Scientist: An arginine stands out on one helix of this target, an ester cyclase from Haloferacales, beside a stretch rich in methionine and proline.

The target sequence is MASESIAPTTENVELCRRYVEDFINTGDRAVAADTLHTDVVSHQLGVDEVREGRDVLVDQLLAFRDAVPNWHMTIEDTLAQDDRVMFRMTTRGTPQKAYWNLVPTGKSFEQPTFFVFRVEDDRIVEQWNMVNLMGIARDLGMMPPGPRVIAKMIAHRIRSRLR

The starting minibinder is FLFFANDDAGDDDVQKGDKIMLNLRIEYYQETVAEFHHYLHHGHDDDDGDDTTRRYIAKLKWLKLSIKIAKSLVNWR

Modelled complex:
């Protein structure tokens, strides 16, 4: 029985679960400070973007929560080995504000997402995520856009220039 | 669209989001072309009046227009 070797993997899963459930789903900055390394690197694979630094990543995620206040990720499956944790999740939300080129349509998105975390010294030091961005756009009625969605996109752009 | 934003000024973030959405529409168009091509070559070749063919053609025309509008919005700065 390998009883003593289970604790590090279990601790890594609990850390990443706390990050998702107690920061992403709640917006609690204190939890982000407790779970993310200061120099965390976030790879947003679907858009080929890299975010470096805890403050940058936290600010990005809180800005999204402001636009999508009911944003929620549900952990569906967990796999962990060595310093890696992987979640298959369902991401859900109903945009309430125009944010960048996202316009509220009254519709909700519900799509799978995958996160992989690398944990070092009880902190997330690196993460990779993939989200079904096309599926989200379809759920929101933005793909293909109807005439009303196009009108809302234009109106949002006009409003953003007048502010 | 948090995944598209960066640390630059807010106008730059809006521009990047507009470009990402444009690329998604182009990708969706290309997928629709591939679906239509597959439909035409693997199951239906007798349809001058086929509602499915007309629906694909109308969808593709609308998608082209929506991409033209999206390109205009990206350049409207």

What kind of evidence do we have?

Colleague: Every structure and binding effect here is predicted, and none is measured. Each design mutates the baseline, meaning the best binder so far.

Scientist: Take A5P, in the binder's opening loop, where A5 grazes target Q60 and W100. I claim it's predicted to bind better. Agree?

Colleague: Disagree; it's predicted to be about equal, so the baseline stays. Proline rests against W100, but the pose shifts and salt bridges to target R157 and R138 disappear. Gains and losses may cancel.

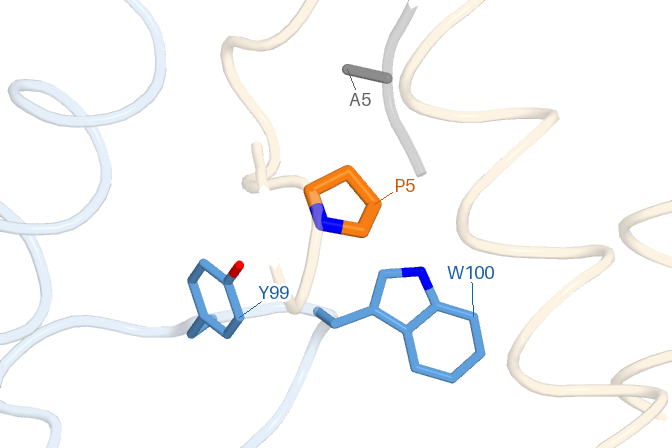
A5P near target Y99 and W100, with the old side chain gray, the new one orange and target residues blue. These views use one predicted model apiece and draw its polar contacts as dashes; the text follows the consensus of the predictions, so the two can differ.

Scientist: Next door, F4 only brushes target Q44, Q60 and L133. Is F4A predicted to bind weaker or stronger?

Colleague: Probably neither, and it isn't kept. The pose shifts and alanine makes no lasting contact, so the ring seems dispensable.

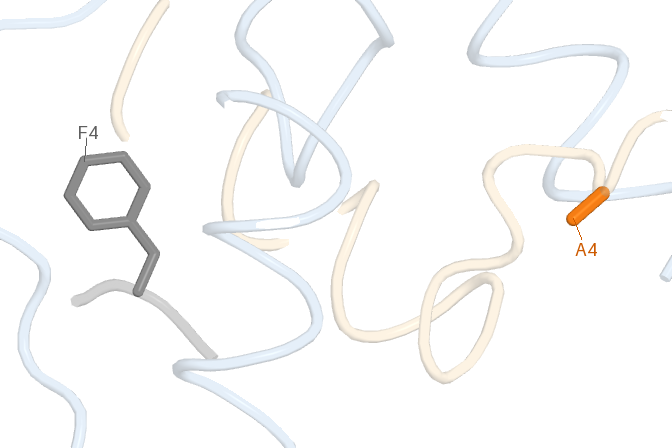
F4A, with no target residue close enough to draw.

Scientist: In F1G+K19E, the terminal F1 lies against target L102, while K19 in the first helix has no steady partner. Is the modelled binding tighter or looser?

Colleague: Tighter, as modelled, and this becomes the baseline. Neither new residue holds the target, but in a shifted pose binder D11 pairs with target R157 and R161 and hydrogen-bonds to S160. That may explain the gain, though neither mutation can take individual credit.

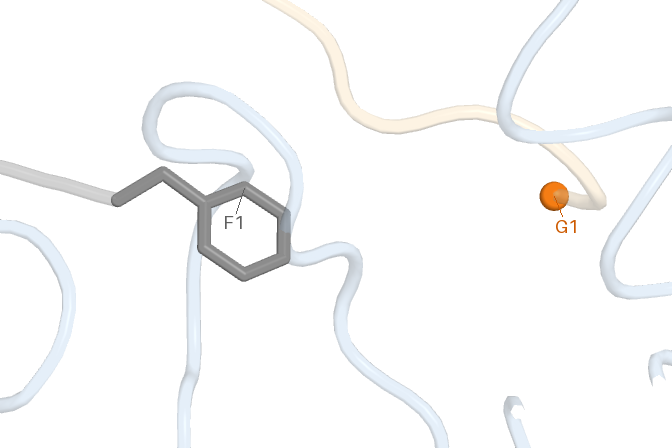
F1G, with no target residue close enough to draw.

Scientist: D18, in the first helix, forms a salt bridge with target R157. What would you expect from D18L?

Colleague: Expect much stronger binding; it's the new baseline. Leucine lies against R157, and binder L73 gains contacts with target M153 and R157. Arginine has a hydrocarbon stem beneath its charged tip. With D11 already pairing with the tip, covering the stem plausibly pays more than another acid.

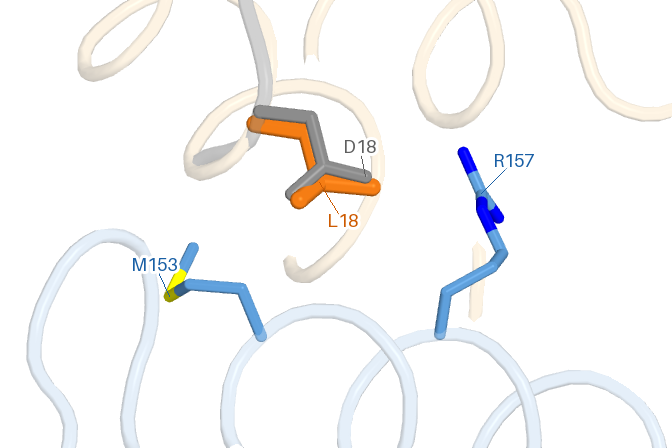
D18L beside target M153 and R157.

Scientist: On this baseline, A5 has no steady contact. Classify A5P now: enhancing, neutral or detrimental?

Colleague: Neutral in the prediction, and not carried forward. Proline finds no partner either, suggesting this loop position matters little.

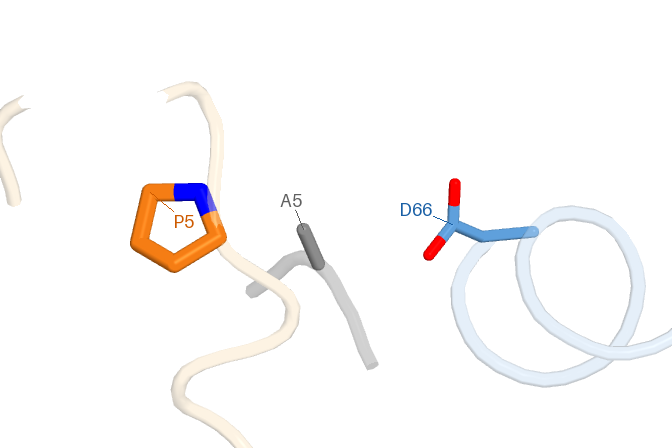
A5P near target D66.

Scientist: D13N+L24A changes the first helix, where D13 touches target W100, and L24 meets target L133 and M134. I claim its computed binding is better. Agree?

Colleague: Disagree; it's predicted to be far worse and is dropped. No reliable binding arrangement emerges, so new contacts can't be read. Shrinking L24 could leave a hydrophobic gap, but losing D13's charge might also matter.

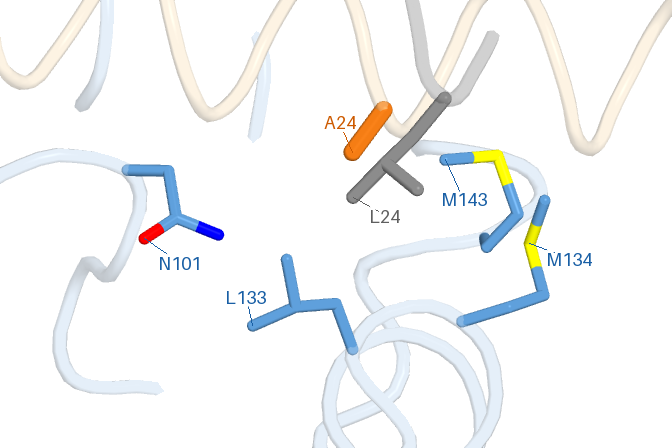
L24A with target N101, L133, M134 and M143.

Scientist: V14, in the first helix, rests against target H156 and S160, and the terminal R77 grazes target R161. Is V14H+R77E expected to bind weaker or stronger?

Colleague: Much weaker, the prediction says, so the baseline stands. Histidine hydrogen-bonds to H156 and E77 still only grazes R161, while binder D11 loses its bonds to S160 and R161. The larger ring may disturb that network, though the mutations aren't separated.

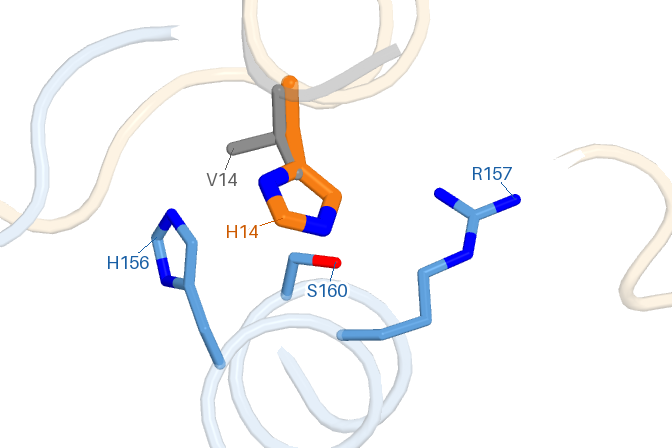
V14H among target H156, R157 and S160.

Scientist: In F4V+L24Y, F4 has no steady partner, and L24 sits against target L133 and M134. Is the predicted binding tighter or looser?

Colleague: Far looser by prediction, with no trustworthy pose, and it's discarded. Since F4A was tolerated earlier, I suspect the bulky, polar-tipped tyrosine. Both designs replacing L24 fare badly, which suggests a snug fit, although each carries another mutation.

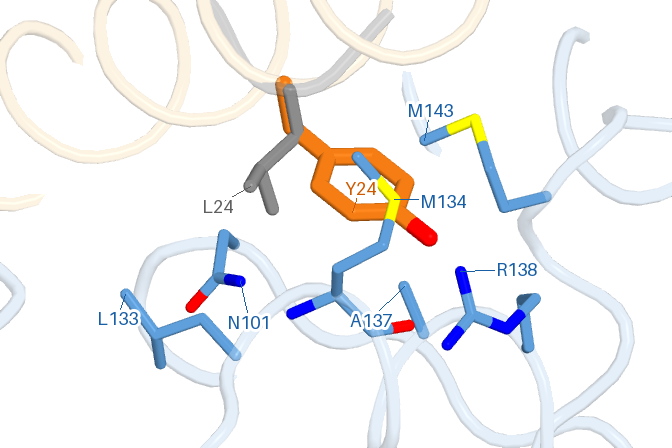
L24Y with target N101, L133, M134, A137, R138 and M143.

Scientist: K16, in the first helix, forms a salt bridge with target E49 but lies near the positive R51. What would you expect from K16I?

Colleague: Expect roughly unchanged binding, so lysine stays. Isoleucine touches E49 and target W100. That contact and relief from repulsion may offset the lost bridge.

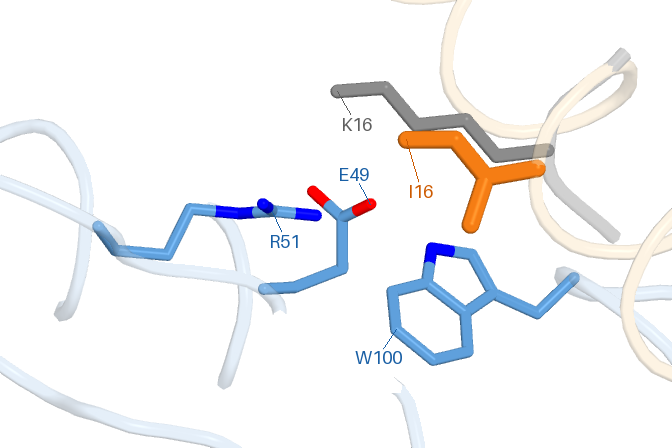
K16I near target E49, R51 and W100.

Scientist: D11 bonds to target R157, S160 and R161, and V14 touches H156 and S160. How would you classify D11W+V14Q?

Colleague: Detrimental, as computed, and not kept. Tryptophan lies across D11's former partners, and glutamine hydrogen-bonds to R157, S160 and the H156 backbone. These apparently don't repay the lost salt bridges, though either mutation could be responsible.

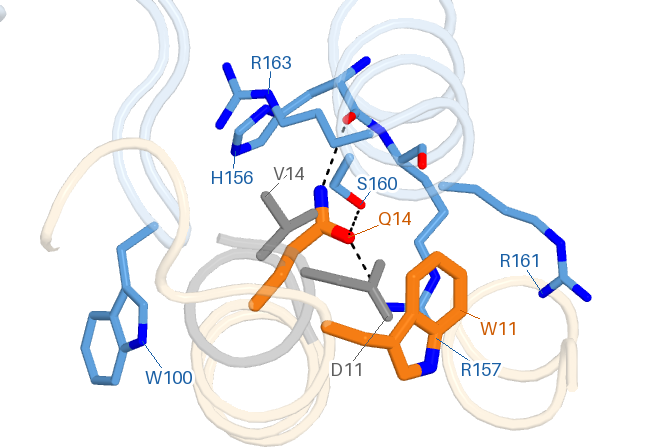
D11W+V14Q with target W100, H156, R157, S160, R161 and R163.

Scientist: R25, in the first helix, lies against target M143 and P145. I claim R25I is modelled as the better binder. Agree?

Colleague: Agree, it's predicted to bind better and becomes the baseline. Isoleucine keeps both partners, and as the pose shifts, binder V14 reaches target R157 and binder K16 reaches target V47 and W100. Methionine and proline side chains offer a charge little, so a nonpolar residue probably suits them better.

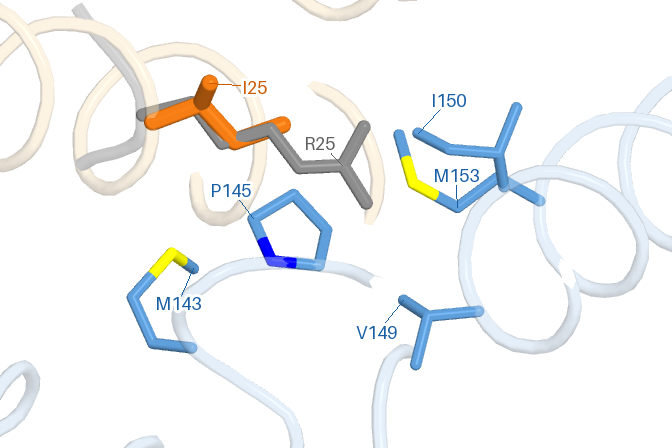
R25I near target M143, P145, V149, I150 and M153.

Scientist: In the second helix, W62 hydrogen-bonds to the backbone of target P145 and covers G146, P147 and I150. Is W62F predicted to bind weaker or stronger?

Colleague: Much weaker, as modelled, so tryptophan stays. The complex has no dependable pose. Phenylalanine is smaller and lacks the ring NH that donates the hydrogen bond, and either loss could matter.

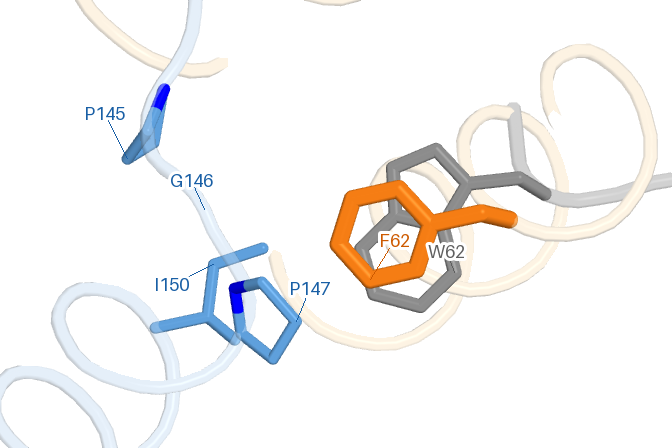
W62F with target P145, G146, P147 and I150.

Scientist: D11 still bridges target R157 and R161 and hydrogen-bonds to S160. Is D11E expected to be a tighter or a looser binder?

Colleague: Neither; predicted affinity matches the baseline, which stays. Glutamate keeps both bridges in a shifted pose but gives up S160. Charge seems to matter more here than length.

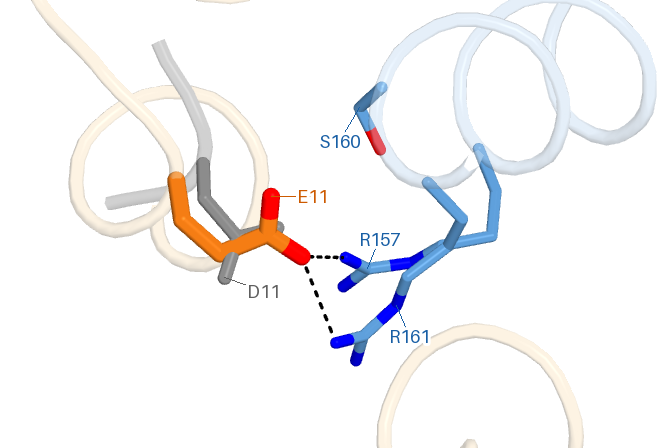
D11E beside target R157, S160 and R161.

Scientist: In the first helix, L18 touches target M153 and R157, and M21 nestles among target N101, M142, M143 and M153. What would you expect from L18M+M21K?

Colleague: Expect weaker binding, so it's dropped. M18 keeps leucine's partners and adds target H156. K21 hydrogen-bonds to the target's W100 backbone but loses M142 and M143. A charge among methionines is the likelier cost, though it isn't isolated.

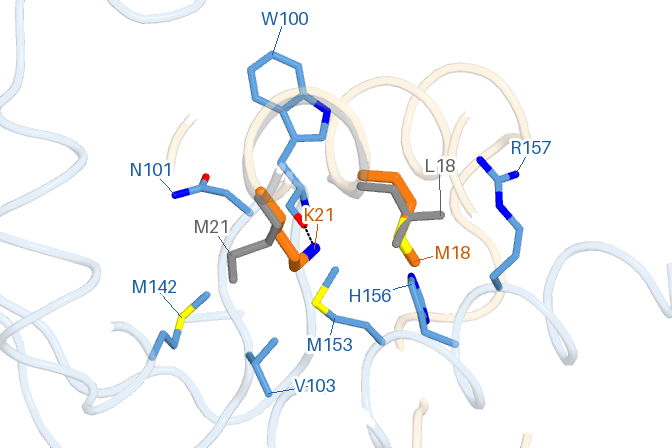
L18M+M21K with target W100, N101, V103, M142, M153, H156 and R157.

Scientist: V14 touches target H156, R157 and S160, while I20, further along the helix, meets target V47 and W100. How would you classify V14T+I20Y?

Colleague: Detrimental in the model, and not kept. Threonine hydrogen-bonds to H156 and tyrosine to target E49, but the pose shifts, T14 misses R157, and binder K16 loses V47 and W100. Every polar replacement for V14 adds hydrogen bonding yet fares worse, though always alongside another mutation.

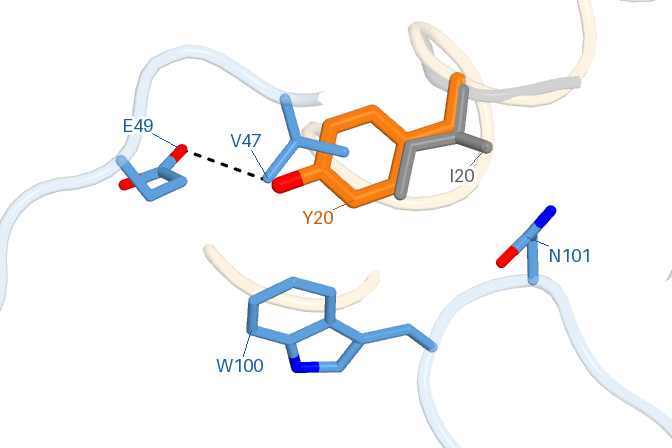
I20Y among target V47, E49, W100 and N101.

Scientist: D13 hydrogen-bonds to target W100, and V74 in the second helix just brushes target R157. I claim D13M+V74E is predicted to bind better. Agree?

Colleague: Disagree; it's predicted to be far worse, with no credible pose, and the baseline holds. Methionine can't replicate aspartate's hydrogen bond. Both designs replacing D13 fare badly, hinting that the acid matters, but V74E could also contribute.

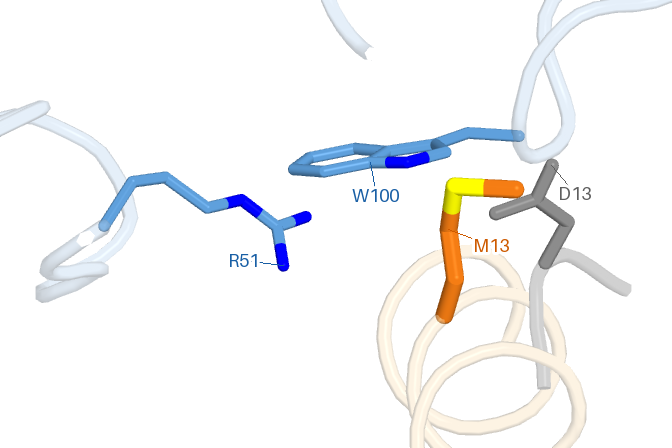
D13M near target R51 and W100.

Scientist: E31, in the first helix, forms a salt bridge with target R138, and I69, in the second, touches target I150 and I154. Is E31Q+I69V expected to bind weaker or stronger?

Colleague: Probably neither, so it isn't adopted. Glutamine only grazes R138, and valine keeps just I154. The contacts don't explain why these losses cost so little.

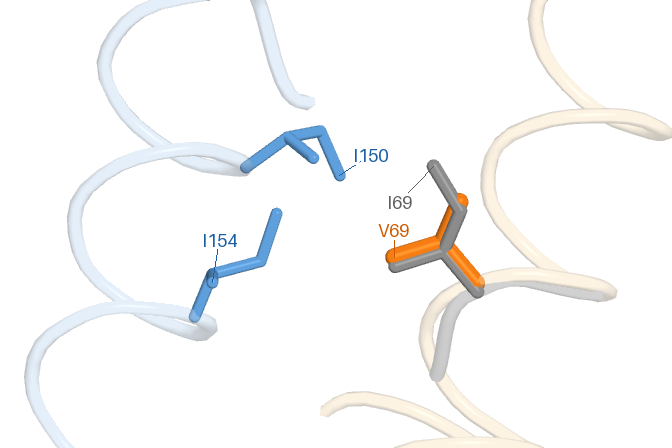
I69V beside target I150 and I154.

Scientist: Which design is best overall?

Colleague: The one carrying F1G+K19E+D18L+R25I, predicted to bind far better than the start.

Its sequence is GLFFANDDAGDDDVQKGLEIMLNLIIEYYQETVAEFHHYLHHGHDDDDGDDTTRRYIAKLKWLKLSIKIAKSLVNWR

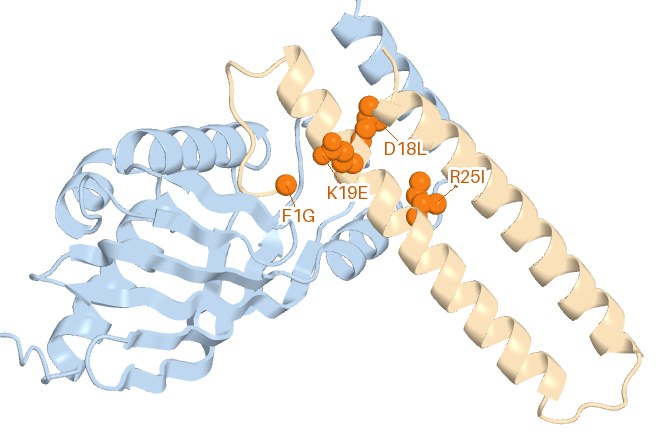
The final complex, with the target pale blue, the binder pale orange and side chains that differ from the start as orange spheres.

Scientist: So what does this target want from a binder?

Colleague: The predictions favor nonpolar side chains along the first helix. The clearest cases are leucine at binder position 18, against target M153 and R157, and isoleucine at 25, against target M143 and P145. In the second helix, they favor tryptophan at 62, beside the target's P145 backbone. Either acid at 11 suits target R157 and R161.

Paired mutations argue more tentatively for keeping binder D13, V14, I20, M21 and L24, whereas positions 4, 5, 16, 31 and 69 tolerate some change. The predictions favor avoiding phenylalanine at 62, charges against the target's methionines, much smaller or larger residues at 24, and trading close nonpolar contact for extra hydrogen bonds.